A phenylalanine presents its aromatic ring from a helix of the target, the flagellar protein FliS from Chrysiogenaceae. Nearby leucines and a methionine extend this nonpolar surface, and charged residues border it. The binder is a 68-residue miniprotein that lays two helices across the site.

Target sequence: MSARDPYSAYKQNEIQGASQGKLIILMYDGAIRFLKQACVYIEKKDINGAHENIMRAENILAELMNTLNMDAGEVADNLLRLYEFMLWHLIQANKDKDQQKVEEVISMLADLRGAWNQIVHGQAGELSKPEKSDKTTRADAPDAGEGGHKKLNISL

Starting binder: SRRERIEARIRAAQIYIGALEKILGRQQAYLAAGEDGPMDEATTKRLIQFVKDFRGSLKRLIAELRAL

All structures and binding changes described here come from computation, and none has been checked by experiment.

The binder's second helix brings Thr43, Arg46 and Phe50 against that target phenylalanine, Phe85. On the binder's first helix, Ile15, Tyr16 and Ile23 cover largely nonpolar ground, while Arg26 pairs with target Asp111. Each mutant is built from and compared with the reference, the best design so far, which is initially the starting binder.

The first mutant combines I23K, R46I, F54S and R60I, and its predicted binding is much weaker. It has no reliable placement, so only the old contacts offer clues. A charge replaces the isoleucine lying against target Met108, and the arginine paired with target Glu74 disappears. Either could be costly.

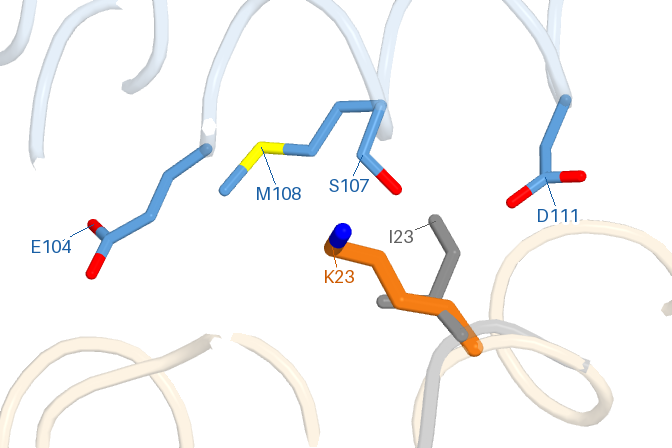
I23K is overlaid on the earlier pose near target Met108 and Asp111, with the old side chain gray, the new one orange and target residues blue. Throughout, dashed lines are the polar contacts of just the one model drawn; the text counts only contacts that most of the models share.

F50I is expected to enhance affinity greatly, and the mutant becomes the reference. Isoleucine meets the same target residues as the ring did: Arg81, Leu82 and Phe85. The binder shifts, however. Its Tyr16 trades a hydrogen bond to target Trp116 for contact with Ala115 and Ile119, and its Arg26 gains a salt bridge to target Glu104. The smaller side chain may let the helices settle more comfortably.

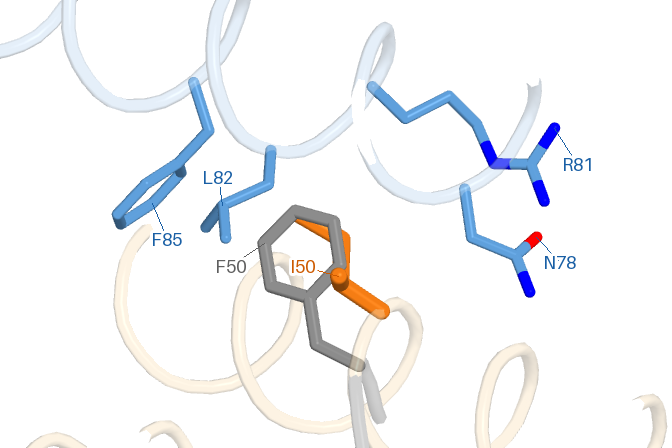
F50I is shown with target Arg81, Leu82 and Phe85.

With R11Q, the design is more likely to bind, by the model, and the mutation is kept. The arginine on the first helix only grazed target Gln123, and glutamine makes no lasting contact, so the contacts do not explain the gain.

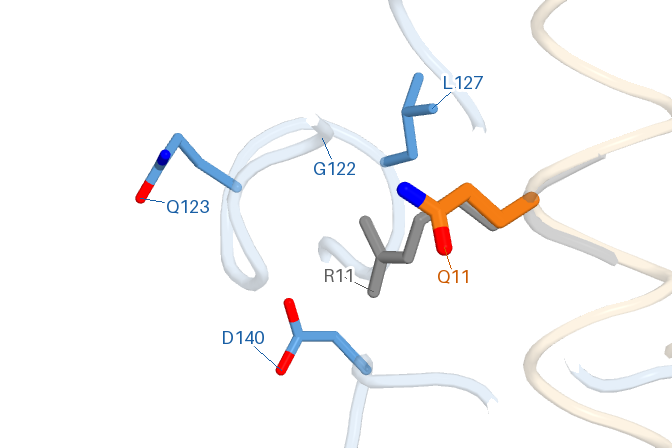
R11Q appears near target Gln123, with the old binder overlaid on the new pose.

Y30R makes predicted binding much weaker and is dropped. A tyrosine that brushed target Gln100 gives way to an arginine that pairs with target Glu104. That looks favorable and leaves the loss unexplained: a new salt bridge does not guarantee a better design.

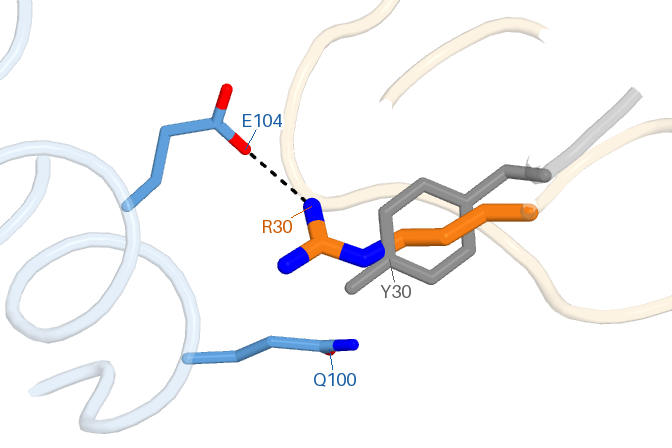
Y30R is shown beside target Gln100 and Glu104.

Together, I23Y, I50R, R60H and L61Y are expected to reduce affinity sharply. The binder cannot be placed with confidence. One plausible cause is the charged arginine at binder position 50, where isoleucine lay against target Leu82 and Phe85, though the arginine that paired with target Glu74 is also gone.

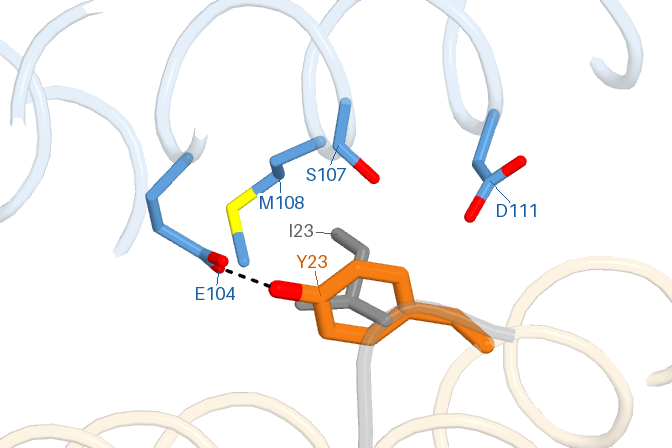
I23Y is shown with target Met108 and Asp111.

The mutant carrying R9L, L20I, M39W and F54L is far less likely to bind, by the model, and its position is uncertain. Binder Met39 lay against target Phe85, Glu104 and Met108, where a rigid tryptophan may not fit. The changes at binder positions 20 and 54 also reshape side chains that met target Leu82 and Leu79, respectively.

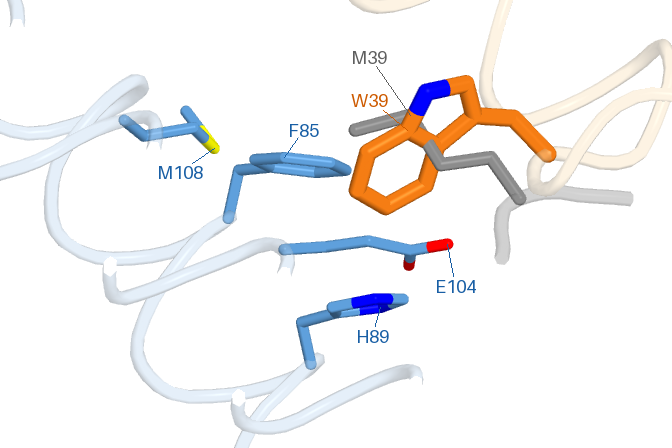
M39W is shown among target Phe85, His89, Glu104 and Met108.

Predicted binding is much weaker with L65G. Neither residue holds a contact with the target, so the cause may lie within the binder. Glycine favors helices poorly and removes a nonpolar side chain, which could loosen the end of the second helix.

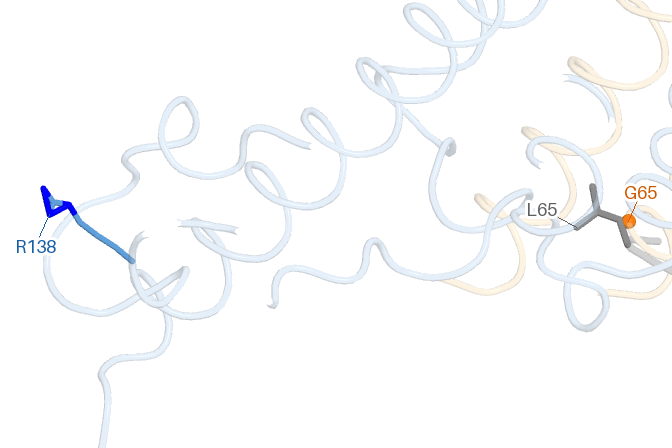
L65G is shown with target Arg138.

Combining Y16L, I17T, Y30R and E35D is expected to enhance affinity, and all four enter the reference. Binder Leu16 retains target Ile119 but gives up the tyrosine's contacts with Leu79, Leu112 and Ala115. Binder Arg30 again pairs with target Glu104, while binder positions 17 and 35 stay off the interface. Since Y30R fared badly alone, its effect appears to be altered or outweighed by its companions, though the contacts do not show how.

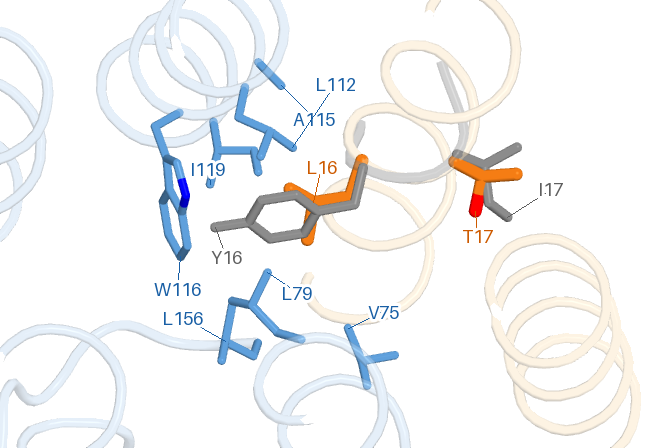
Y16L and I17T are shown with target Leu79, Leu112, Ala115 and Ile119.

A8S, R9K, K22E and F54Y leave the design far less likely to bind, by the model. No dependable pose emerges. Binder Lys22 rested against target Asp111, so a glutamate there may be repelled, and the hydroxyl added at binder position 54 may sit poorly by target Leu79.

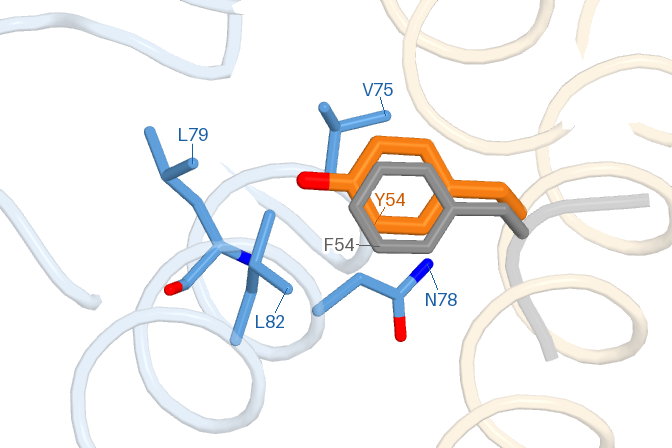
F54Y is shown with target Val75, Asn78, Leu79 and Leu82.

T44N leaves predicted binding about the same and is not adopted. Neither side chain engages the target. Changes elsewhere may offset each other: binder Leu47 reaches target Met108, for example, while binder Leu20 leaves target Leu82.

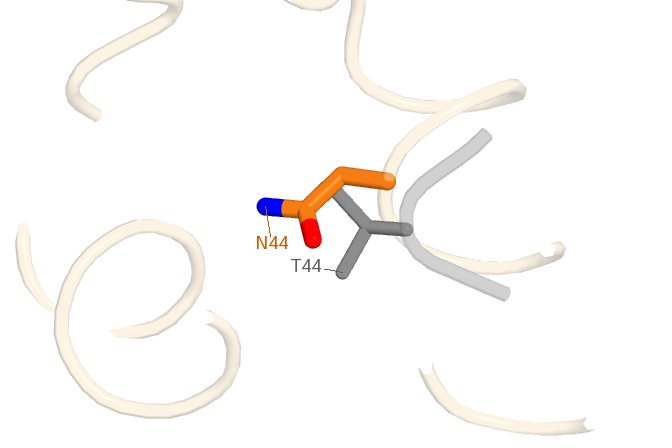
T44N is shown with no target residue close enough to draw.

For A13Y, I15M, R46A and L47V, predicted binding is much weaker, with no trustworthy pose. Binder Arg46 and Leu47 both touched target Phe85, and shortening them probably uncovers part of the ring. The fit of binder Ile15 against target Ala115, Gln118 and Ile119 may suffer too.

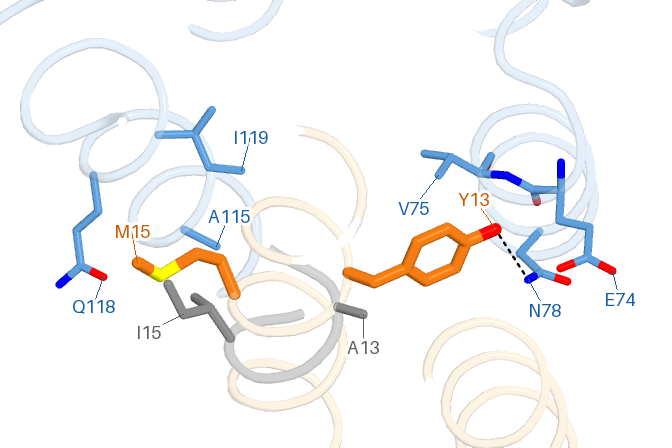
I15M and A13Y are shown with target Val75, Ala115, Gln118 and Ile119.

A8E is expected to have little effect on affinity, so the reference stands. The alanine only skimmed target Gln123, and glutamate finds no steady partner, as suits a position at the edge of the interface.

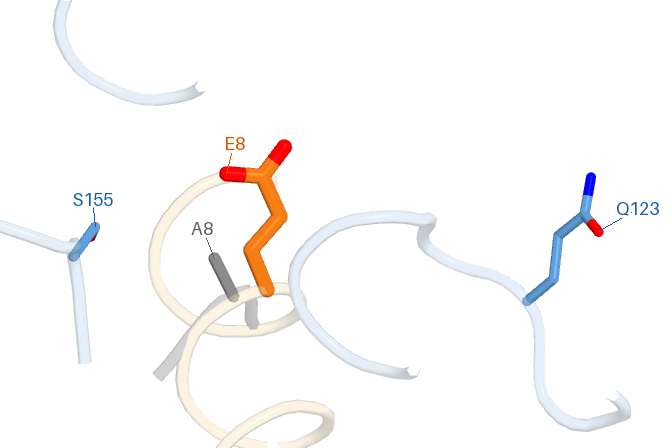
A8E is shown near target Gln123 and Ser155.

The set K22R, R26M, L47Y and S57T is expected to reduce affinity greatly. Binder Tyr47 still meets target Phe85, and binder Thr57 preserves hydrogen bonds to target Glu74 and Asn78. The clearest loss is at binder position 26, where methionine gives up salt bridges to target Glu104 and Asp111. A new bridge from binder Arg22 to that aspartate apparently cannot compensate.

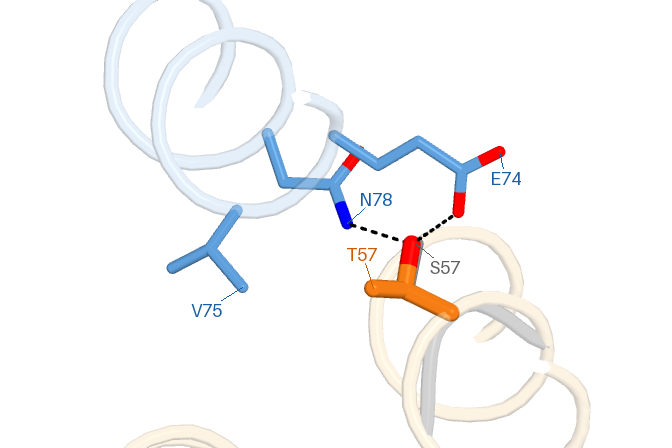
S57T appears by target Glu74 and Asn78, with the old binder overlaid on the new pose.

With A19M, R26H, R46L and R60K, the design is much less likely to bind, by the model, and cannot be reliably positioned. Histidine, shorter and mostly neutral, is probably a poor substitute for binder Arg26 beside the target's acids. Methionine may also be too large where binder Ala19 lay against target Asp111.

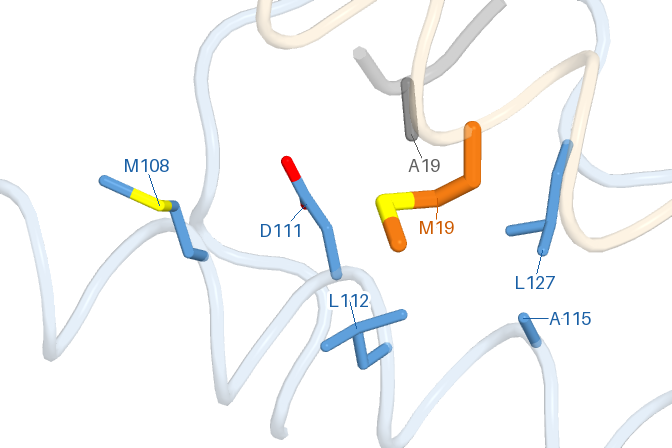
A19M is shown with target Met108, Asp111, Leu112 and Ala115.

A19I, P38Y, T43F and F54N give much weaker predicted binding. Binder Ile19 adds contact with target Leu112 and Ala115, and binder Phe43 with target Trp88 and His89. Yet the pose shifts, binder Ile50 loses target Leu82, and binder Asn54 lacks the former ring's contact with target Leu79. Added bulk may be displacing more valuable packing.

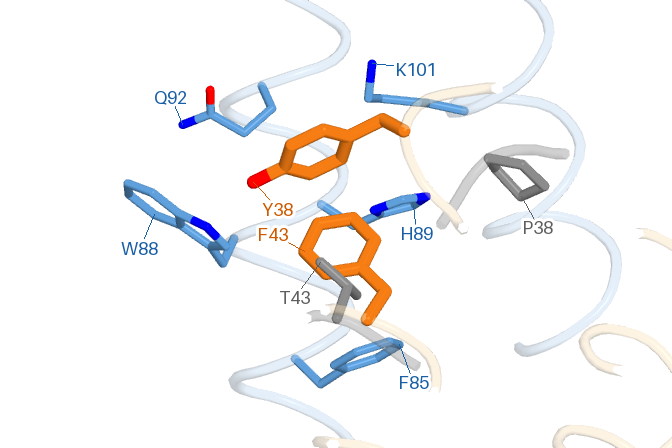
P38Y and T43F appear by target Phe85, Trp88, His89 and Lys101, with the old binder overlaid on the new pose.

Predicted binding is essentially unchanged by D53L, which is set aside. This binder position hydrogen-bonds to target Asn78 through its backbone, which leucine can do just as aspartate does.

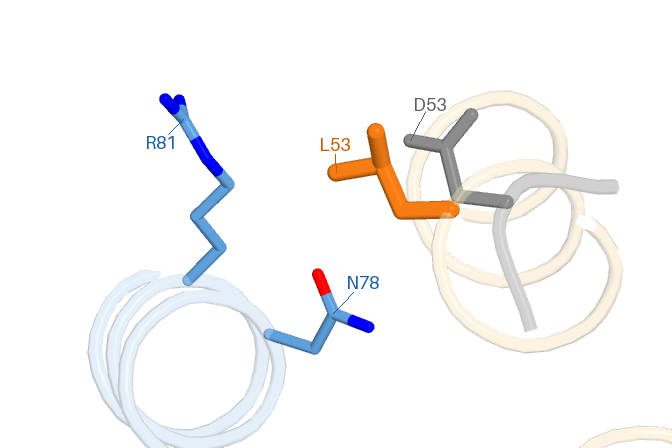
D53L is shown with target Asn78 and Arg81.

E7R, M39E, T44N and R55I make predicted binding stronger, and this mutant becomes the reference. None of the new side chains holds a target contact, and the methionine's contacts with target Phe85, Glu104 and Met108 vanish. The binder shifts, pairing its Asp40 with target Lys101 and bringing its Leu47 to target Met108, while its Leu16, Leu20 and Arg26 lose target Ile119, Leu82 and Glu104, respectively. The new seating may account for the gain, but no single mutation can be credited.

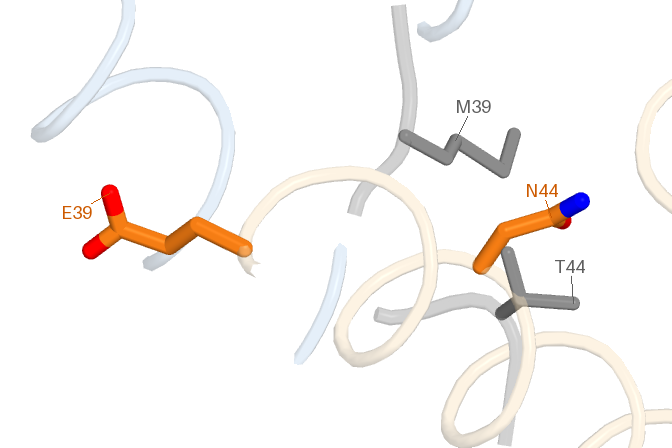
M39E and T44N appear with the old binder overlaid on the new pose and no target residue close enough to draw.

K22S leaves the design about as likely to bind, by the model, and is not kept. Serine hardly reaches target Asp111, against which the lysine rested, suggesting that this contact contributes little.

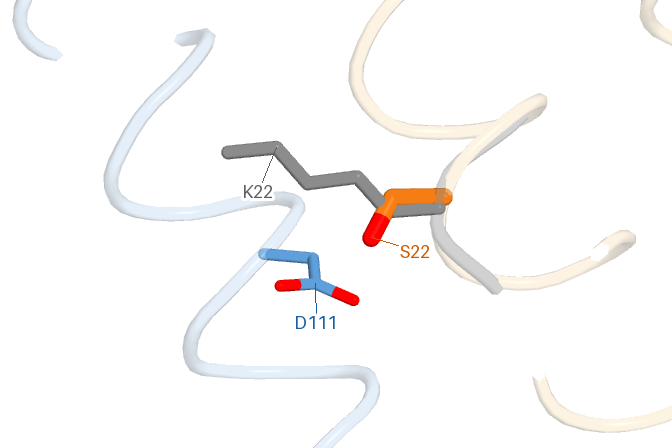
K22S is shown beside target Asp111.

The best design overall carries E7R, R11Q, Y16L, I17T, Y30R, E35D, M39E, T44N, F50I and R55I. Its interface is modelled with confidence, and its predicted binding is much stronger than that of the starting binder.

Final binder: SRRERIRARIQAAQILTGALEKILGRQQARLAAGDDGPEDEATNKRLIQIVKDFIGSLKRLIAELRAL

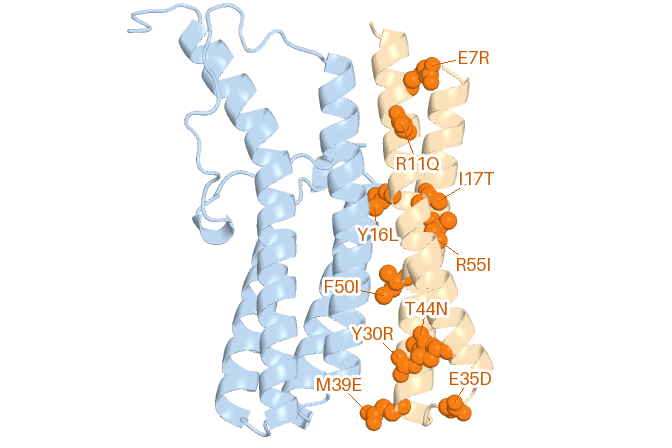
The final complex shows the target in pale blue and the binder in pale orange, with side chains that differ from the start as orange spheres.

The predictions favor a binder that covers the target's nonpolar stretch from Leu79 through Leu82 to Phe85. The clearest preference is for isoleucine over phenylalanine at binder position 50. Around it, binder Thr43, Arg46 and Leu47 gather against target Phe85, and the ring of binder Phe54 spans target Val75, Asn78, Leu79 and Leu82. On the binder's first helix, nonpolar Ile15 and Ile23 meet target Ile119 and Met108, respectively, with a small Ala19 between them.

At the rim, the favored design offers complementary charges: binder Arg26, Arg30 and Arg60 face target Asp111, Glu104 and Glu74, and binder Asp40 faces target Lys101. These pairs seem unequal in value, since Arg30 is favored only alongside other mutations, and binder Asp53, near target Arg81, tolerates leucine.

The predictions argue against glycine at binder position 65. They also disfavor replacing binder Arg26, Phe54 or Arg60, enlarging Ala19, or putting a charge at positions 23 and 50, although these warnings are less certain because each comes from mutants with several changes.